Nanobody replacements at the surface of CutA

The starting design is a nanobody modelled against the divalent-cation tolerance protein CutA from Bacillota, which it meets with all three CDR loops and part of its framework.

Target sequence: MKYCMIEVAFGIKKEANKAVDELLNKRLVASCQILESNSIWNWKQKREQSKEYIVLMKTQFYLQNKIYNVIKNIHSYECFEFAVFELSSCNEDYLNWIESETNK

Starting nanobody: QVQLVESGGGLVQAGGSLRLSCAASGSISRFGLLGWYRQAPGKERELVAAIVRKNGITYYADSVKGRFTISRDNAKNTVYLQMNSLKPEDTAVYYCAAKKDHFSPQYWGQGTQVTVSS

This is the structural model for those sequences.
């Protein structure tokens, strides 16, 4: 059984909150952390920056496509950041909890 | 040039109402996130209300929920902010904003002043 953390960036906090609520209610994620970020990137000839809200999710790896579809339906951007990080190791008690909270 | 044009600002008594309009032109009218921000003197610009194009979901700052309503008219490419039960603390420059995707910048209008007197 593989486990992962999934990272998604939102432009407004309430949109991130709505996504977190829906994913938890559907038992697609065990937990979420919402972090405020100062996102910095280049666009054409200019350095851009913006406040964003990063959602870090802990879940089972096989759920990533269902999670992506939920996020896609909520997310206001045409293209949004969705990154999956497989957990190479994690304490067994925490992994058992992830499985129990996401078992359907 | 970015084409978001606000109108409808002005001076109003506390308890009164105003309706702000934001005319969007070209491809900006199809961006997924449209909304209103405000900035009072000495404060950071804050989100007031947003509307998501593809599903019509709206979001409001807690300080305006129940008093303000965001809506859009796709035929006119216009986003509205109906502001009711106005309070002096609503005094600010109100900006229309649009966001397409993660990569492109947030686009802003010129701003319209709203002043609420007691």
């Amino acid at each position: 059984m593989k486990y992962c953390m999934i990272e998604v960036a939102f432009g407004i906090k309430k949109e991130a909150n709505k996504a977190v609520d829906e994913l938890l209610n559907k038992r697609l994620v065990a937990s979420c952390q919402i972090l405020e970020s100062n996102s910095i990137w280049n666009w054409k000839q200019k350095r851009e920056q913006s406040k964003e809200y990063i959602v870090l999710m802990k879940t089972q790896f096989y759920l990533q496509n269902k999670i992506y579809n939920v996020i896609k339906n909520i997310h206001s951007y045409e293209c949004f950041e969705f990154a999956v990080f497989e957990l190479s190791s994690c304490n067994e008690d925490y992994l058992n909890w992830i499985e129990s909270e996401t078992n359907k | 040039q970015v084409q978001l044009v606000e109108s409808g600002g002005g001076l109003v008594q506390a308890g009164g109402s105003l309706r702000l309009s934001c005319a969007a032109s070209g491809s900006i009218s199809r961006f997924g996130l449209l909304g209103w921000y405000r900035q009072a003197p000495g404060k950071e610009r804050e989100l007031v209300a947003a509307i998501v194009r593809k599903n019509g979901i709206t979001y409001y700052a807690d300080s305006v929920k129940g008093r303000f309503t965001i809506s859009r008219d796709n035929a006119k490419n216009t986003v509205y902010l109906q502001m009711n039960s106005l309070k002096p603390e609503d005094t600010a420059v109100y900006y229309c904003a649009a966001k397409k995707d993660h990569f492109s910048p947030q686009y802003w209008g010129q701003g319209t002043q709203v002043t609420v007197s007691s």

Numbering runs sequentially along each chain, not by an antibody scheme. The binder's Leu33, Leu47 and Tyr59 gather around target Ile12, while CDR2 hydrogen-bonds to the target backbone at Lys72, Asn73 and His75. CDR3 follows the target loop from Tyr77 to Cys79 and reaches the strands bearing Trp41 and Trp43. All structures and outcomes here are computed, not measured. Each step starts from the template, the best design so far.

Step 1. What happens on changing glycine 32 to serine in CDR1 and serine 104 to aspartate in CDR3? Prediction: the modelled interface improves. Gly32 only grazes target Ser76, whereas Ser32 hydrogen-bonds to its backbone and rests against target Tyr77. Position 104 stays against target Trp43, and binder His102 gains a hydrogen bond to target Glu52. Neither replacement can be credited alone, and both enter the template.

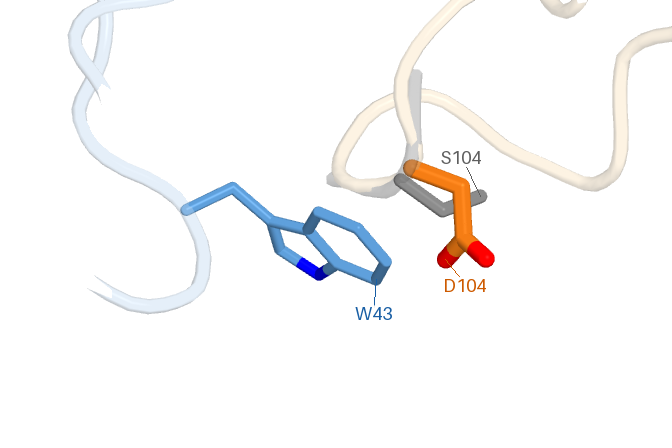
Serine 104 to aspartate beside target Trp43, with the old side chain gray, the new one orange and the target blue. In every panel, a dashed line is a polar contact in that particular model; the text goes by what most predictions agree on, which may be fewer bonds.

Step 2. How does the design respond to histidine 102 to tyrosine, in CDR3? Prediction: the modelled interface holds about level, so the template stays. Both rings lie against target Tyr77, but tyrosine exchanges hydrogen bonds with target Glu52 and Cys79 for one with Glu81. Binder Lys54 gains contacts while binder Glu44 loses its salt bridge to target Lys51, so gains and losses may cancel.

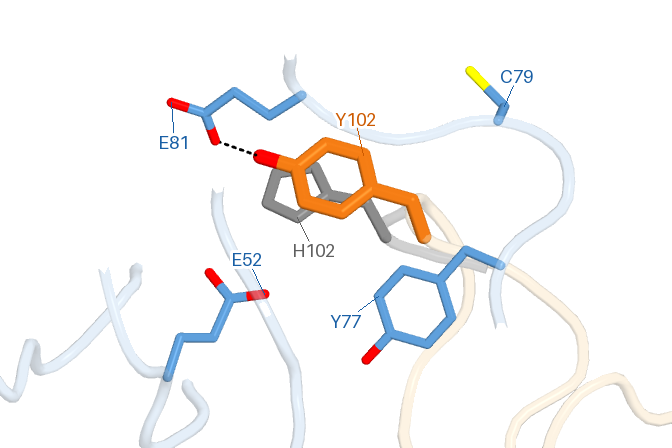
Histidine 102 to tyrosine, with target Glu52, Tyr77, Cys79 and Glu81.

Step 3. What about lysine 100 to histidine, also in CDR3? Prediction: there is little change in the modelled interface, and Lys100 remains. Histidine keeps the backbone-to-backbone hydrogen bond with target Glu78, a bond that needs no particular side chain. It also leans on that glutamate, while binder His102 loses its bond to target Glu52.

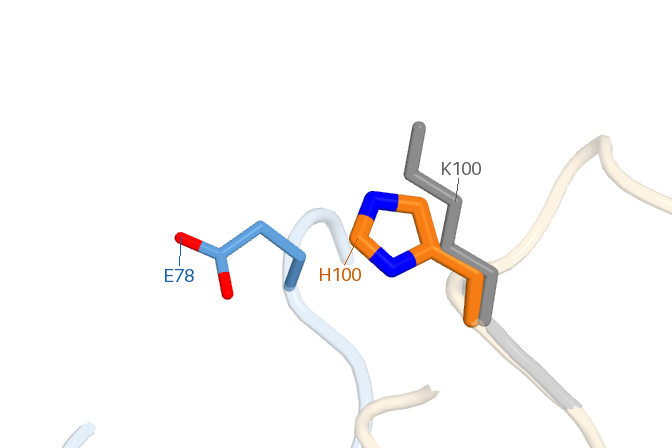
Lysine 100 to histidine, with target Glu78.

Step 4. What follows from valine 52 to phenylalanine, in CDR2? Prediction: the modelled interface deteriorates sharply, and the template keeps valine. Val52 sits against target Ser76, but the variant cannot be placed reliably on the target. A plausible reading is that the ring is too large for the space valine occupies.

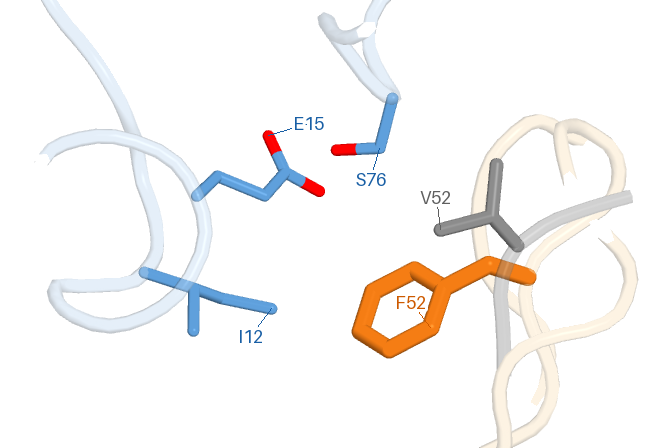
Valine 52 to phenylalanine, with target Ile12, Glu15 and Ser76.

Step 5. What if CDR3 takes both lysine 100 to arginine and phenylalanine 103 to glycine? Prediction: a large deterioration of the modelled interface rules the pair out. In the template, Lys100 bonds to the backbone of target Glu78, while Phe103 touches target Cys79 and makes a backbone hydrogen bond to Trp41. The variant has no dependable pose, and this step alone cannot divide the blame.

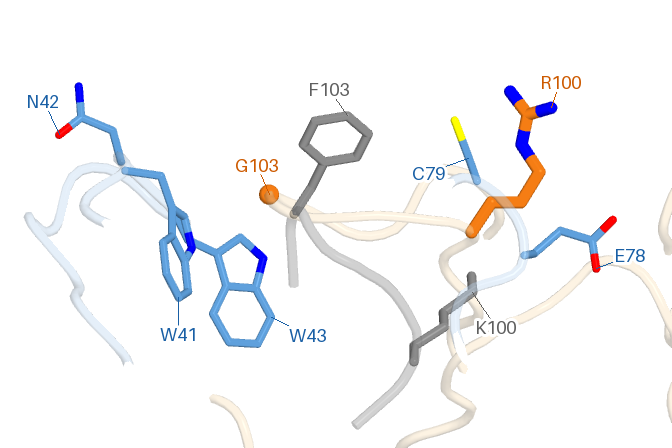
Lysine 100 to arginine and phenylalanine 103 to glycine, with target Trp41, Trp43, Glu78 and Cys79.

Step 6. How does lysine 100 to phenylalanine fare? Prediction: the modelled interface is essentially unchanged, and the template stands. Packing against target Glu78 takes the place of the backbone hydrogen bond. Despite that acidic neighbour, the binder seems not to need a positive charge here.

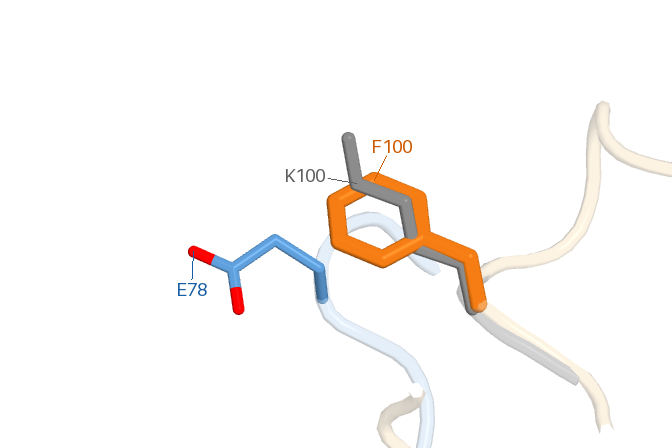
Lysine 100 to phenylalanine, with target Glu78.

Step 7. What comes of asparagine 55 to tyrosine in CDR2, together with lysine 100 to leucine? Prediction: the modelled interface deteriorates severely, and neither is kept. The template's Asn55 hydrogen-bonds to the backbone of target Asn73, and its Lys100 to that of Glu78, but no trustworthy arrangement emerges for the variant. Tyrosine may crowd the target helix where a small amide fits, although neither replacement is examined alone.

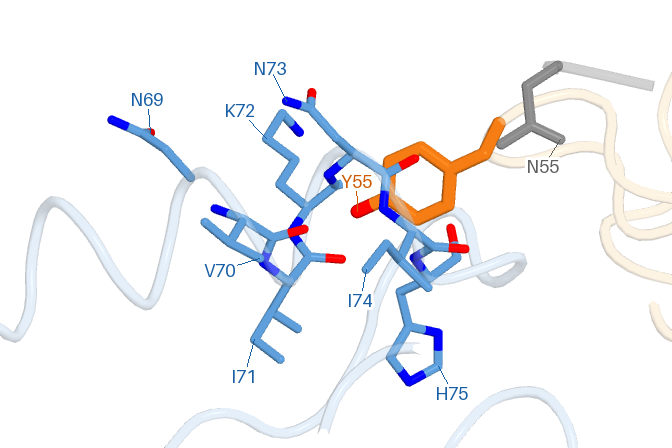
Asparagine 55 to tyrosine, laid onto the earlier design's pose, with target residues Asn69 through His75.

Step 8. And lysine 100 to arginine by itself? Prediction: the modelled interface stays much the same, so lysine is retained. Arginine gives up the backbone bond to target Glu78 and finds no lasting partner, and binder His102 loses its bond to target Glu52. That tolerance points to Gly103 as the likely trouble in step 5, perhaps because glycine loosens the loop.

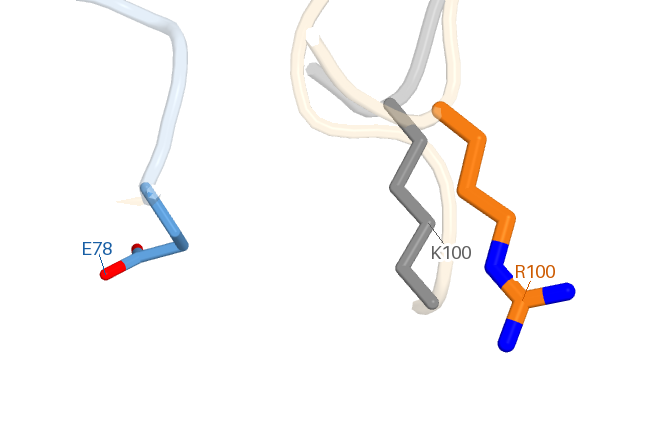
Lysine 100 to arginine, with target Glu78.

Step 9. What is the effect of tyrosine 59 to isoleucine in CDR2 with aspartate 101 to glutamate in CDR3? Prediction: the modelled interface deteriorates greatly, and both are dropped. Tyr59 spans target Ile12, Lys14, Glu15 and Lys18, whereas the shorter isoleucine reaches only Ile12 and Lys14. Glu101 gains hydrogen bonds to the backbone of target Glu78 and Cys79, and binder Lys54 adds contacts. The lost coverage of the helix may outweigh these gains, though the pairing leaves that uncertain.

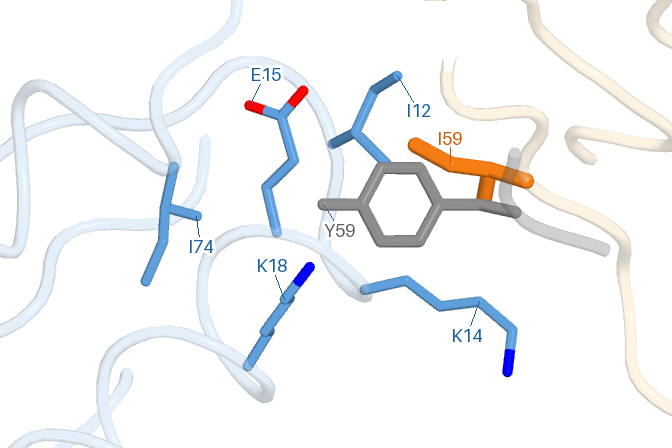
Tyrosine 59 to isoleucine, with target Ile12, Lys14, Glu15 and Lys18.

Step 10. Where does glutamine 106 to tryptophan, in CDR3, lead? Prediction: the modelled interface improves, and Trp106 joins the template. Glutamine has no persistent contact, but the large indole reaches target Ile12, plausibly helping to bury that hydrophobic side chain. Elsewhere, binder Lys54 and Asp101 gain contacts with target Tyr77, while binder Glu44, His102 and Asp104 let go of target Lys51, Glu52 and Trp43, respectively.

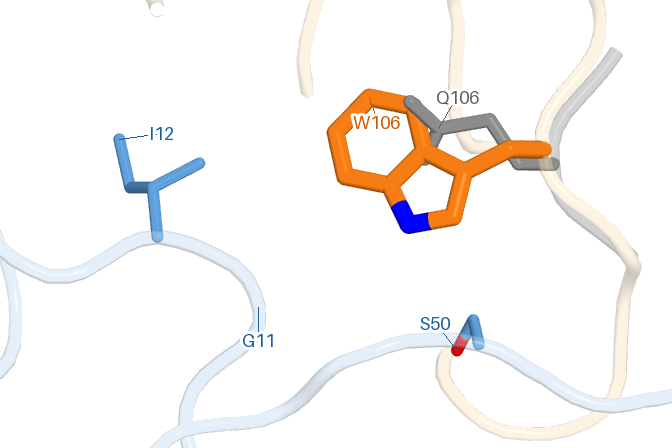
Glutamine 106 to tryptophan, with target Gly11, Ile12 and Ser50.

Step 11. What does histidine 102 to tyrosine do on this template? Prediction: it leaves the modelled interface about where it is, and histidine stays. Tyrosine keeps target Tyr77 but trades packing on Cys79 for packing and a hydrogen bond with Glu81. Binder Glu44 also regains its salt bridge to target Lys51. Such polar contacts may only repay the cost of displacing water.

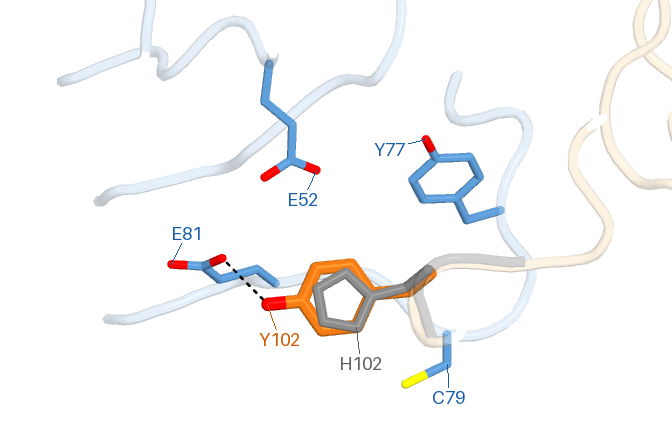
Histidine 102 to tyrosine, with target Glu52, Tyr77, Cys79 and Glu81.

Step 12. What if histidine 102 to tyrosine comes with tryptophan 106 to phenylalanine? Prediction: the modelled interface deteriorates, and the pair is set aside. Tyr102 again bonds to target Glu81, while Phe106 loses target Ile12 and only brushes Ser50 and Tyr77. Since Tyr102 alone is neutral, the smaller ring at 106 is the likely cause.

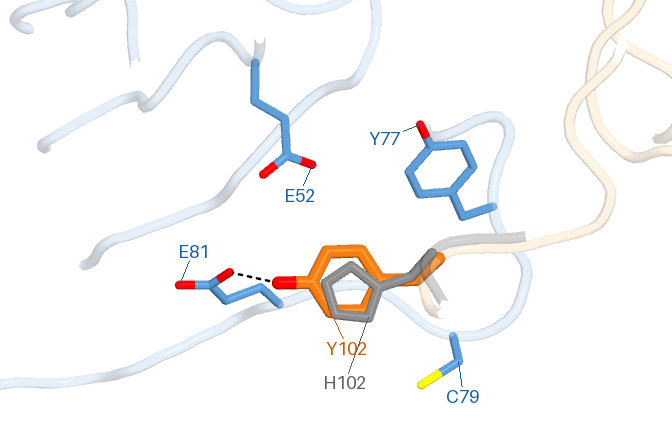
Histidine 102 to tyrosine, among target Glu52, Tyr77, Cys79 and Glu81.

Step 13. How does tyrosine 59 to methionine compare? Prediction: the modelled interface deteriorates markedly, so Tyr59 remains. Methionine still touches target Ile12, Lys14 and Glu15, but misses Lys18. As with isoleucine, an aliphatic chain seems a poor substitute for a broad ring lying across the helix.

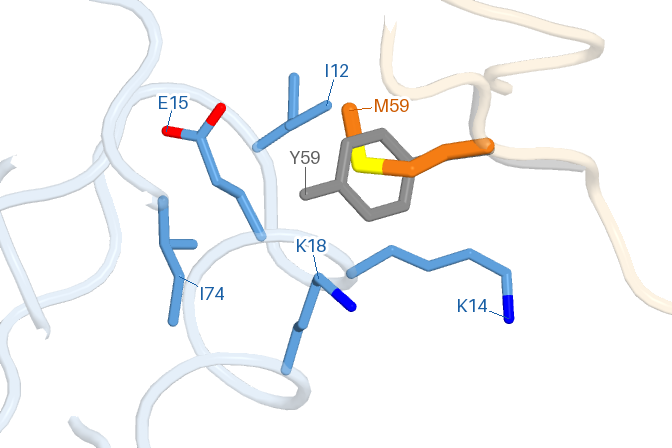
Tyrosine 59 to methionine, with target Ile12, Lys14, Glu15 and Lys18.

Step 14. What results from leucine 33 to glutamate, in CDR1? Prediction: a steep deterioration of the modelled interface leaves leucine in place. Glutamate keeps contact with target Ile12 and Ser76, even hydrogen-bonding to the serine, but brings negative charge near target Glu15. Binder Leu47, Tyr59 and Trp106 all lose Ile12, suggesting that the charge disrupts the whole hydrophobic cluster.

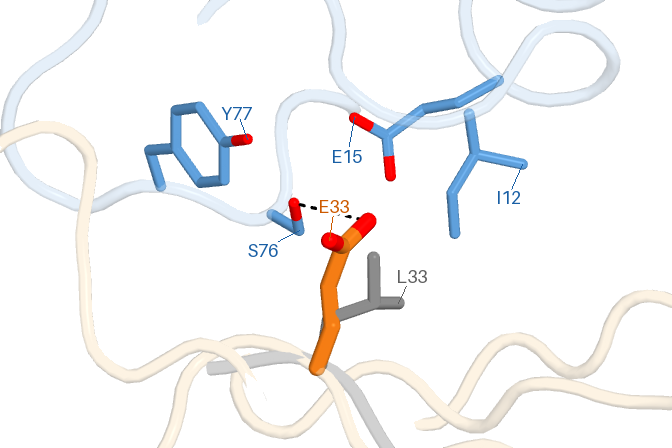
Leucine 33 to glutamate, with target Ile12, Glu15, Ser76 and Tyr77.

Step 15. What about tyrosine 59 to isoleucine with aspartate 101 to serine? Prediction: the modelled interface deteriorates heavily, and the template takes neither. Ile59 misses target Lys18, and Ser101 touches target Cys79 without aspartate's hydrogen bonds to the Glu78 and Cys79 backbone. Binder Ser32 gains contacts as Leu47 and Lys54 lose some. Either replacement may contribute, though every variant lacking Tyr59 shares the shortfall at target Lys18.

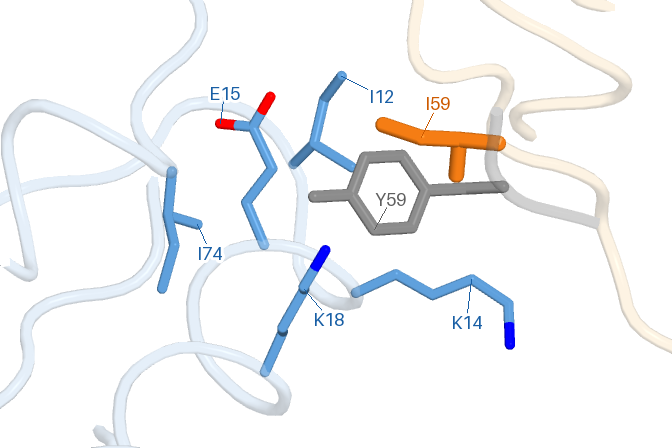
Tyrosine 59 to isoleucine, among target Ile12, Lys14, Glu15 and Lys18.

Step 16. What happens with phenylalanine 103 to proline? Prediction: the modelled interface is roughly steady, and Phe103 stays. Proline preserves the backbone hydrogen bond to target Trp41 and rests on Trp43 instead of Cys79. The aromatic ring thus appears dispensable, which fits the idea that glycine's flexibility is the problem in step 5.

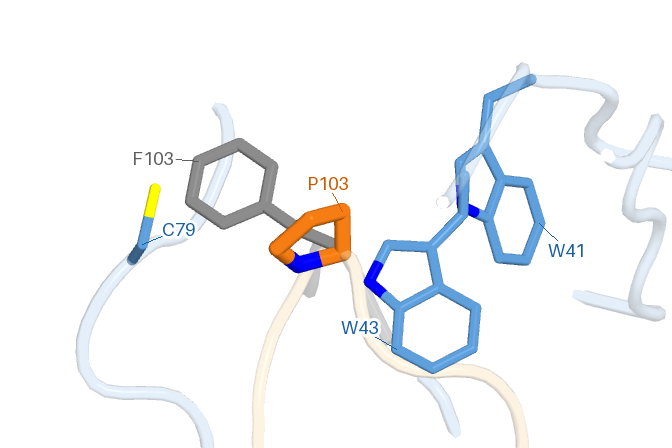
Phenylalanine 103 to proline, with target Trp41, Trp43 and Cys79.

The best design overall is the template from step 10, carrying glycine 32 to serine, serine 104 to aspartate and glutamine 106 to tryptophan. Its interface is modelled with confidence and is predicted to be far better than the starting one.

Final nanobody: QVQLVESGGGLVQAGGSLRLSCAASGSISRFSLLGWYRQAPGKERELVAAIVRKNGITYYADSVKGRFTISRDNAKNTVYLQMNSLKPEDTAVYYCAAKKDHFDPWYWGQGTQVTVSS

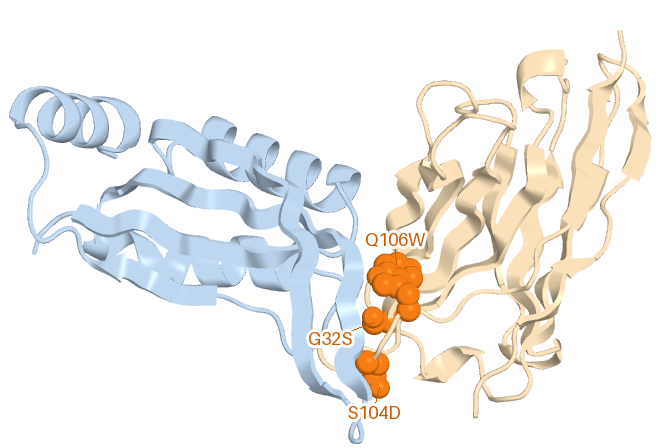
The whole final complex, with the target pale blue, the binder pale orange and the side chains that differ from the start as orange spheres.

What, then, does CutA want from a binder? The predictions favor a hydrophobic enclosure for target Ile12, built from binder Leu33, Leu47, Tyr59 and Trp106, with the tyrosine extending to target Lys18. They favor compact Val52 against target Ser76, and Ser32 and Asp104 as a pair. The preferred model also holds the target backbone through polar residues at binder positions 54, 55 and 101.

Binder position 100 accepts varied side chains, 102 takes histidine or tyrosine, and 103 takes phenylalanine or proline. The predictions disfavor negative charge at 33, a bulky ring at 52, aliphatic replacements at 59 and phenylalanine in place of Trp106. Glycine at 103 and tyrosine at 55 are also suspect, though each appears only alongside another replacement.